# Substitutions in an antibody against a pyridoxamine 5'-phosphate oxidase family protein

The target is a pyridoxamine 5'-phosphate oxidase family protein from Actinomycetes, and the binder is an antibody Fv.

Target sequence: MQDERLTVIDPDECASLLRGSHLGRIALTDGDLPMILPVNFVVDDGDVVFRTSSGSLLAAAVAREPMAFEIDGIEARTRTGWSVLVRGHAQEVTDPAEVVRLEELELVPWAPGDRPHYIRVSAAQTSGRRITVPPVPSEYWG

Starting binder: VH: EVQLVESGGGLVQPGGSLRLSCAASGYTFTNYAHHWVRQAPGKGLEWVARVIPNPGRESYNQKFKGRFTLSVDNSKNTAYLQMNSLRAEDTAVYYCARYNLFWWGQGTLVTVSS VL: DIQMTQSPSSLSASVGDRVTITCRSSQSALASSGYNMLHWYQQKPGKAPKLLIYTANNLQSGVPSRFSGSGSGTDFTLTISSLQPEDFATYFCSQSSALGATFGQGTKVEIK

Computed backbone of the complex, before any changes:
Amino acid sequence: MQDERLTVIDPDECASLLRGSHLGRIALTDGDLPMILPVNFVVDDGDVVFRTSSGSLLAAAVAREPMAFEIDGIEARTRTGWSVLVRGHAQEVTDPAEVVRLEELELVPWAPGDRPHYIRVSAAQTSGRRITVPPVPSEYWG
Amino acid sequence: EVQLVESGGGLVQPGGSLRLSCAASGYTFTNYAHHWVRQAPGKGLEWVARVIPNPGRESYNQKFKGRFTLSVDNSKNTAYLQMNSLRAEDTAVYYCARYNLFWWGQGTLVTVSS
Amino acid sequence: DIQMTQSPSSLSASVGDRVTITCRSSQSALASSGYNMLHWYQQKPGKAPKLLIYTANNLQSGVPSRFSGSGSGTDFTLTISSLQPEDFATYFCSQSSALGATFGQGTKVEIK
């Protein structure tokens, strides 16, 4: 992969791509092994917020462990696409006033079932990369 | 200094229209849903509508859907309530509120009479 | 459609009295988050409503500790432990959700 096809997405576009998405992937360490789980999410003041049930995601958030969050889009025919990565520390949102606010922002899990816990990943780093189609030289028909 | 300032109220004849504004300052506008709640003279509180500014999703009390339209301008940190086909029973103080009705403006009076 | 009923609709009380207002909802206010989305407001004549209690039992910042809330599900209570002169007002309960809000009809607390 050449550097001229791989470009950095600026912070404003990263924020726009995050707000335009509704499903991402959260990564954490579970014991001594990595785990990746899909989550529905919203962006709140640059942070990623999602809901979960009891389990490894909740345990990691209570412990304030680091997490990574990723979204992407691809076009396989052209082998182009983009990704946005958020890295930070997790925490459970336990303030009832903040839970009320976040629920009002329509963070509703798509899957039915009990996901009563709100988890915030405080974005310490947000980065994005894009793979583009190289330009076709105009001299071919010139 | 969080502020919510309503404007656009006034006297209008039945069948007329008004647009109310809720100008926000002192906070990140797009982090909060914004509501309109009204109160007729001597009466209780009635929820009218709510907007989530990003991506601009709206929810209405069905009593008003079709006559009242809510919108936002994120660049001006302002929510709007467009009221059409006004009736005498729409006479009320209209409040803007945010954060699931935690914080309220001072209201703007709409009077619908001939 | 959620129906919310407050009791009483009005009451007369003296400074220092304990005042209790109830709110009953036709649908449970308990959200999947585990919080009851039931809130209490005070309104004085000519003024906007002011939040007192959120999520049934949490006191809003700056609200005196004589105010408290209790209840779960469909039945909720606002208590003023020792009524003060500034507490003569109308009180509303509200149930909220992602789809909107519903208010009770109000309870007017008057000086006896």

The site centres on a helical stretch from P96 to E106, mixing nonpolar and charged residues, with the following loop and nearby strands. Structures and binding changes here all come from computation, with nothing measured experimentally.

Binder residues are marked heavy or light and numbered sequentially along each chain; unmarked residues are the target's. Each mutant is compared with its template, the best design so far.

## Heavy Y99->S, light S33->R

Heavy Y99 in CDR-H3 rests against A97 and R101 and hydrogen-bonds to E98 and the A97 backbone. Light S33 in CDR-L1 only grazes the target. How do serine and arginine fare?

Result: The mutant is predicted to bind more weakly. Light R33 reaches P116, but heavy S99 loses the tyrosine's packing and bonds, a plausible cost.

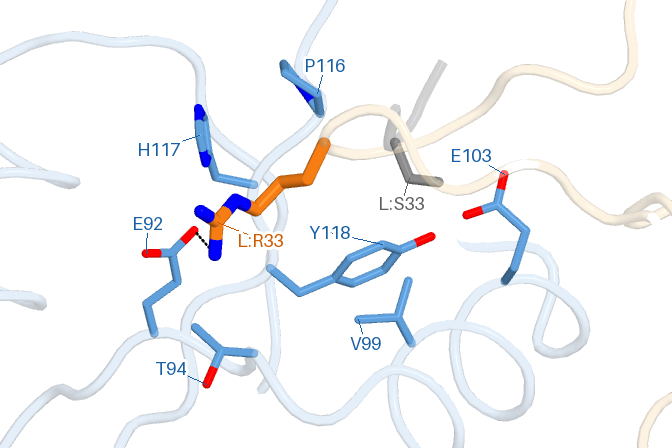
Light S33->R near E103 and P116, with the old side chain gray, the new orange and target residues blue. Each close-up shows one of several predicted models, with close polar atoms joined by dashes; the text follows the consensus of the predictions, so the two can differ.

## Heavy R57->V, heavy Y99->R, light N58->S

Heavy R57 in CDR-H2 forms a salt bridge with E106, heavy Y99 lies against R101, and light N58 in CDR-L2 touches P96. What follows from replacing all three?

Result: Predicted binding is weaker. The binder cannot be placed reliably, so contacts offer no explanation.

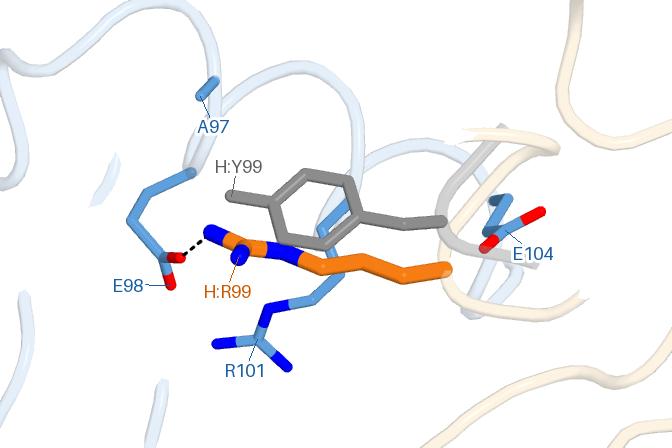
Heavy Y99->R with A97, E98, R101 and E104.

## Heavy Y99->N, light Y54->W

Heavy Y99 contacts A97, E98 and R101, while framework residue light Y54 covers P96 and A97. What if the first shrinks and the second grows?

Result: This mutant is predicted to bind more tightly and becomes the template. Light W54 also reaches V100, and heavy N100 gains a hydrogen bond to that residue's backbone. Heavy N99 makes little contact, so broader nonpolar coverage may explain the gain, though neither substitution is tested alone.

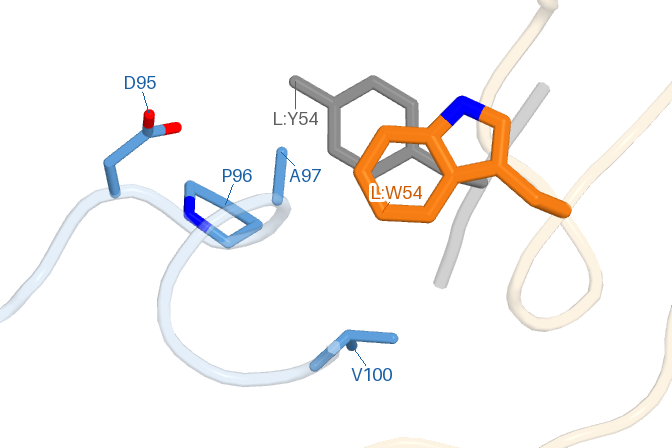
Light Y54->W beside P96, A97 and V100.

## Heavy F102->K, light W54->Y

Heavy F102 in CDR-H3 and light W54 both press against V100. How do lysine and the original tyrosine compare?

Result: Binding is predicted to be far weaker. Heavy K102 finds no stable contact, and light Y54 falls short of V100. Withdrawing both aromatic rings from this valine probably sacrifices hydrophobic burial.

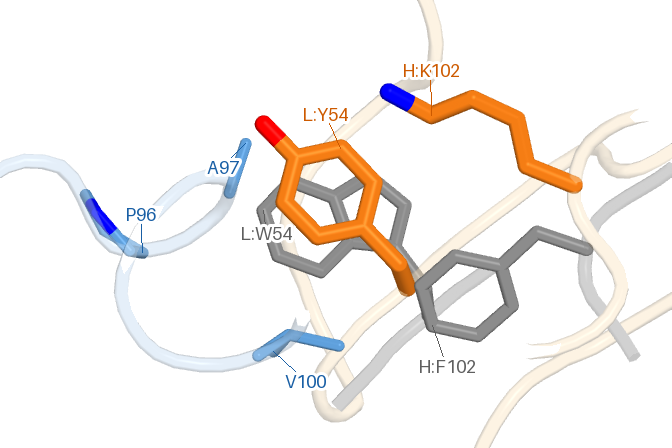
Light W54->Y and heavy F102->K around P96, A97 and V100.

## Heavy N31->D, light S32->A, light W54->A

Heavy N31 in CDR-H1 hydrogen-bonds to D45 and R101, light S32 in CDR-L1 bonds to R51, and light W54 covers P96, A97 and V100. What do an aspartate and two alanines do?

Result: The mutant is predicted to bind far more weakly. Heavy D31 puts negative charge near D44, light A32 loses the R51 bond, and light A54 has no lasting contact. Each could contribute.

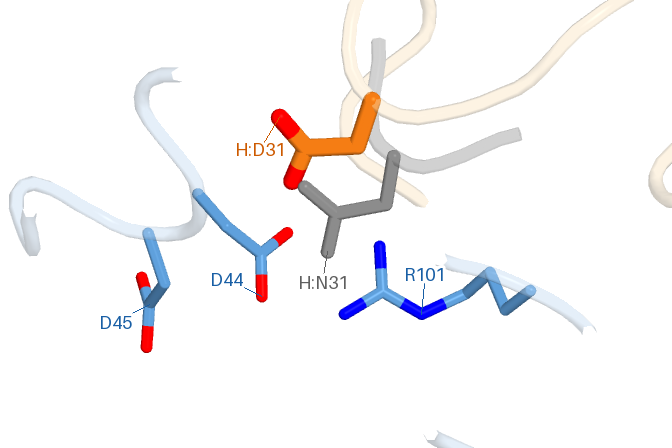
Heavy N31->D near D44, D45 and R101.

## Heavy N100->Y, light S32->W

Heavy N100 in CDR-H3 hydrogen-bonds to the V100 backbone, and light S32 to R51. What happens when both become aromatic?

Result: Weaker binding is predicted. Heavy Y100 lies against V100 and E104, and light W32 against P109 and P112. This packing apparently cannot repay the lost side-chain hydrogen bonds.

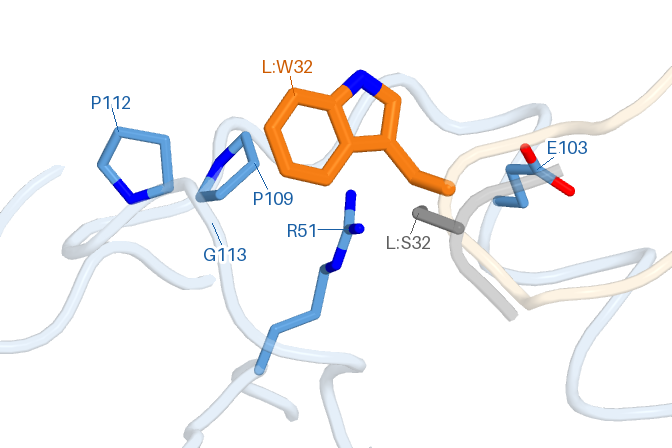
Light S32->W with R51, P109 and P112.

## Heavy Y32->R, light S32->T

Heavy Y32 in CDR-H1 leans on R101, and light S32 bonds to R51. How do arginine and threonine compare?

Result: Predicted binding is about the same, and the template stays. Light T32 keeps the bond. Heavy R32 forms salt bridges with D44 and D45 but sits near positive R101, so attraction and repulsion may cancel.

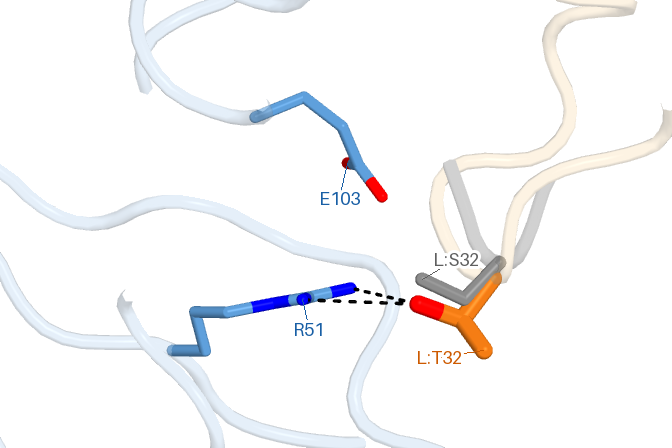
Light S32->T beside R51 and E103.

## Heavy N31->Q, heavy Y32->K

Heavy N31 bonds to D45 and, through its backbone, to R101, which heavy Y32 also touches. What do glutamine and lysine change?

Result: This pair is predicted to bind more weakly. Heavy Q31 loses those bonds, and heavy K32 approaches R101 without the salt bridges arginine made, probably leaving the repulsion uncompensated.

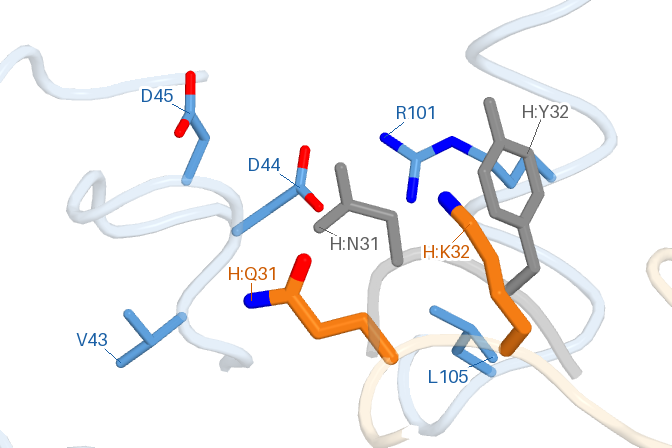
Heavy N31->Q and heavy Y32->K near D44, D45 and R101.

## Heavy A33->T, light S33->N, light W54->R

Heavy A33 in CDR-H1 touches E104, light S33 bonds to E103, and light W54 spans P96, A97 and V100. How does a more polar trio fare?

Result: Much weaker binding is predicted. Heavy T33 and light N33 both add contacts, but light R54 merely brushes A97, and light Y35 leaves V100. Uncovering the nonpolar patch is the likeliest cause.

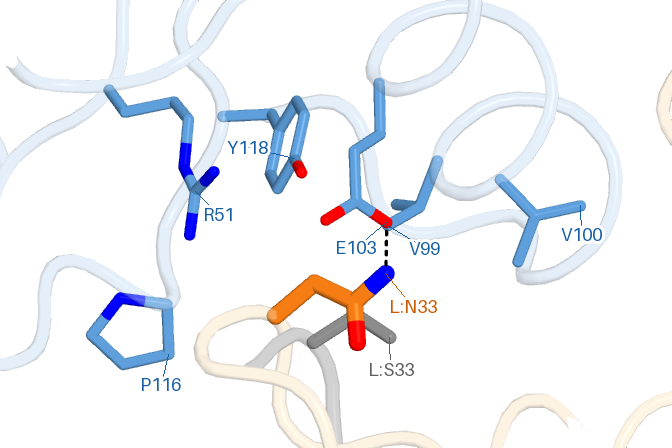
Light S33->N among V99, E103 and Y118.

## Heavy A33->N, heavy R57->L, heavy N99->K

Heavy A33 sits against E104, while heavy R57 skims L105 to L107 and heavy N99 skims R101 and E104. What does changing them together do?

Result: The mutant is predicted to bind far more weakly. No dependable arrangement of the complex emerges, leaving the cause unresolved.

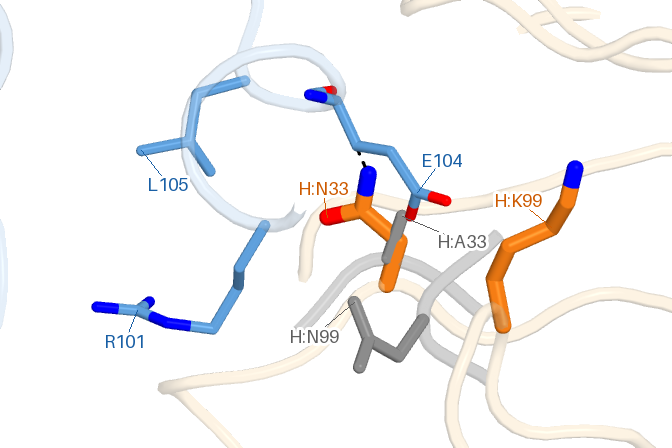
Heavy A33->N and heavy N99->K with R101, E104 and L105.

## Heavy N31->V, heavy R57->I

Heavy N31 bonds to D45 and R101, whereas heavy R57 hardly engages the target. What if both become branched and nonpolar?

Result: Predicted binding is essentially unchanged, so the template remains. Heavy V31 rests on D45 and keeps its backbone bond to R101, while heavy I57 meets L107. New packing may offset the lost D45 bond.

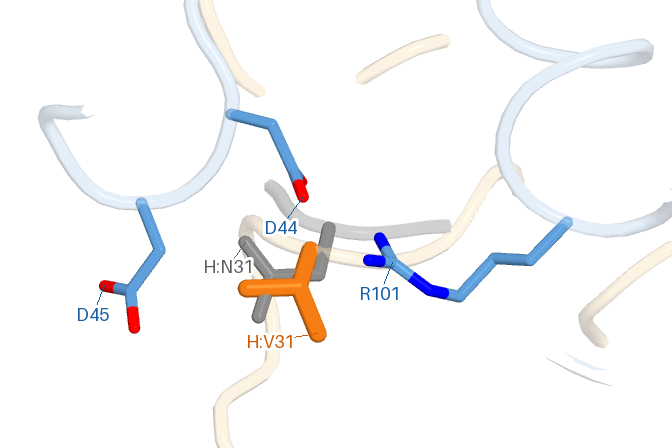
Heavy N31->V beside D44, D45 and R101.

## Heavy P55->R, light A31->G, light S32->N

Heavy P55 in CDR-H2 grazes R19 and L107. In CDR-L1, light A31 grazes E103 and light S32 bonds to R51. How do arginine, glycine and asparagine fare?

Result: Tighter binding is predicted, and all three substitutions enter the template. Light N32 lies against R51 and hydrogen-bonds to E103 and the A111 backbone, perhaps helped by the flexible neighbouring glycine. Heavy R55 only brushes V42, while heavy R50 gains a salt bridge with E104. The contributions cannot be separated.

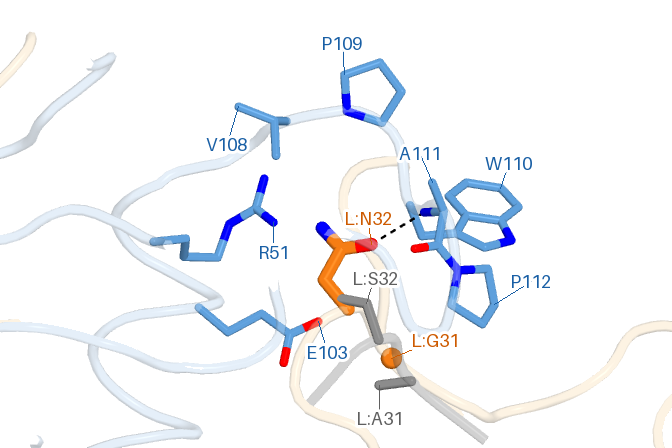
Light S32->N and light A31->G near R51, E103 and A111.

## Light S96->L, light A98->P

In CDR-L3, light S96 has no consistent contact and light A98 touches L107. What do leucine and proline do here?

Result: The mutant is predicted to bind more tightly and becomes the template. Light P98 nestles against V108, P109 and W110, and light M37 also meets W110, while light L96 makes only glancing contact. Light N32 and heavy R57 gain bonds to this target loop's backbone, suggesting that the pair improves the fit along it.

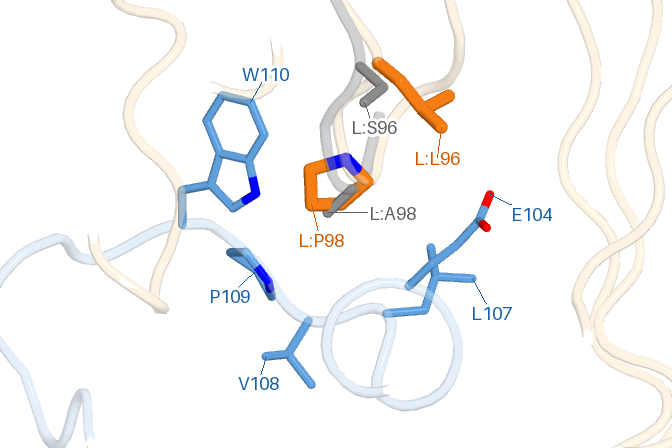
Light A98->P and light S96->L alongside L107 to W110.

## Light N32->S, light W54->Y

Light N32 touches R51 and W110 and bonds to E103 and the P109 and A111 backbones. Light W54 covers P96, A97 and V100. What happens when both revert?

Result: Predicted binding weakens. Light S32 bonds to R51 and E103 but releases the loop, and light Y54 misses V100. Either loss could be responsible.

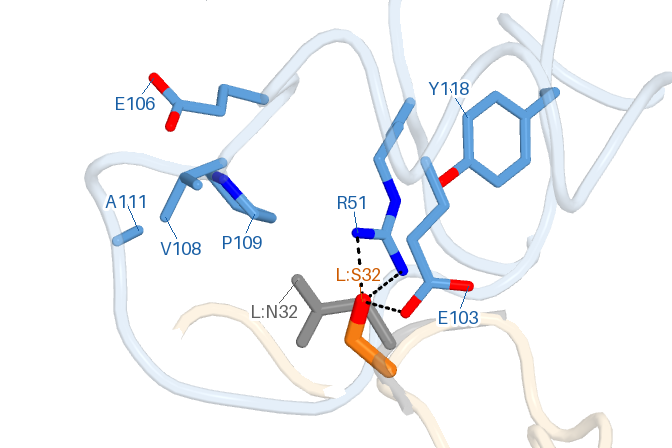
Light N32->S with R51, E103, P109 and A111.

## Heavy N99->E, light G31->A

Heavy N99 now rests against R101, and light G31 skims E103, W110 and P112. How do slightly larger residues fare?

Result: This mutant is predicted to bind more weakly. Heavy E99 still touches R101, and light A31 grazes E103. Packing elsewhere on R19, E103 and L107 is lost, suggesting a shifted fit that the local contacts do not explain.

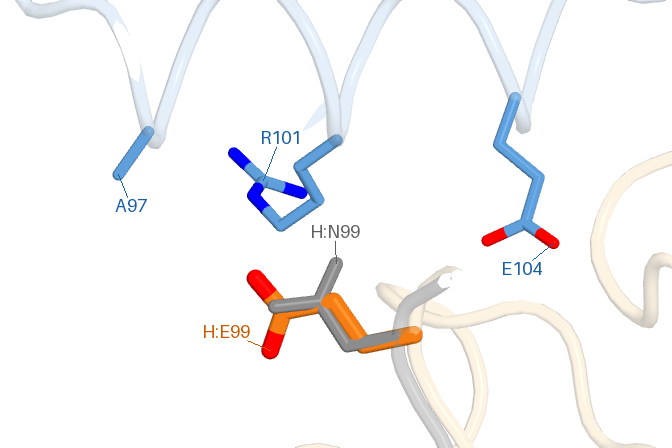
Heavy N99->E near A97, R101 and E104.

## Heavy S59->A, heavy N100->L

Heavy S59 in CDR-H2 brushes L107, and heavy N100 bonds to E104 and the V100 backbone. What if both side chains become nonpolar?

Result: The prediction is weaker binding. Heavy L100 touches V100 but, like tyrosine earlier, lacks the bond to its backbone. Heavy R50 also loses its E104 salt bridge. Both losses plausibly matter.

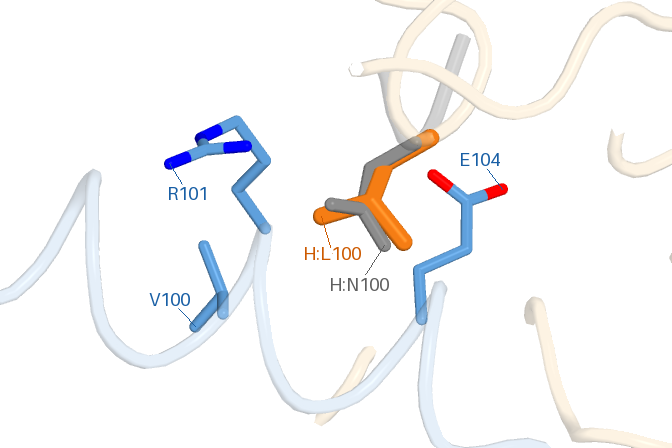
Heavy N100->L beside V100, R101 and E104.

## Heavy N99->D, light Q95->M

Heavy N99 lies against R101, and light Q95 in CDR-L3 just reaches W110. How do aspartate and methionine compare?

Result: The mutant is predicted to bind about as tightly, and the template stands. Light M95 settles against W110, possibly offsetting repulsion between heavy D99 and E104.

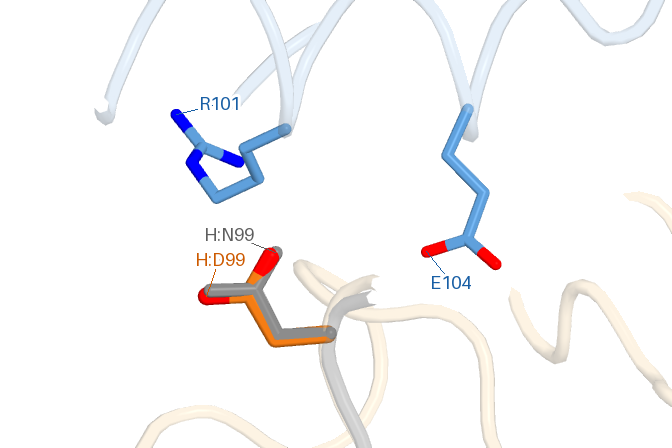
Heavy N99->D with R101 and E104.

## What this target wants from a binder

The best design carries heavy P55->R and Y99->N with light A31->G, S32->N, Y54->W, S96->L and A98->P. It is predicted to bind far more tightly than the start, with a confidently modelled interface.

Final binder: VH: EVQLVESGGGLVQPGGSLRLSCAASGYTFTNYAHHWVRQAPGKGLEWVARVIPNRGRESYNQKFKGRFTLSVDNSKNTAYLQMNSLRAEDTAVYYCARNNLFWWGQGTLVTVSS VL: DIQMTQSPSSLSASVGDRVTITCRSSQSALGNSGYNMLHWYQQKPGKAPKLLIWTANNLQSGVPSRFSGSGSGTDFTLTISSLQPEDFATYFCSQLSPLGATFGQGTKVEIK

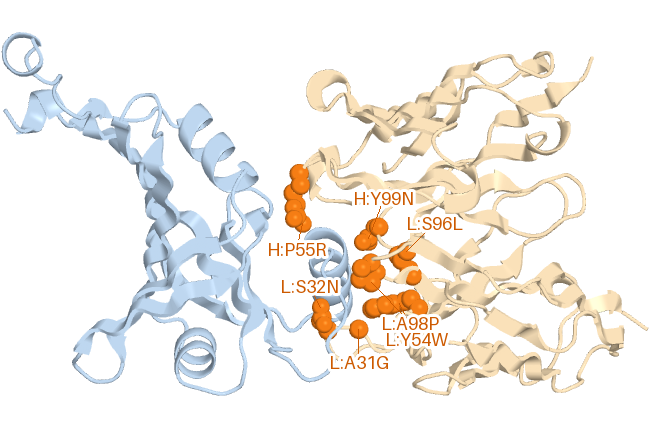
The final complex, with the target pale blue, the binder pale orange and side chains that differ from the start as orange spheres.

The predictions favor aromatic cover over P96, A97 and V100, supplied by light W54, light Y35 and heavy F102. They also favor compact nonpolar packing along V108 to W110, as light P98 provides. Asparagines at heavy 100 and light 32 suit the exposed target backbone. The helix's acidic residues have polar partners: light S33 for E103, and heavy H35 and heavy R50 for E104.

The predictions argue against shrinking light W54, putting charge on the nonpolar patch, or trading backbone hydrogen bonds for bulk. Uncompensated like charges near D44 or R101 also look unfavorable. Because every mutant combines substitutions, these preferences for individual positions remain inferences.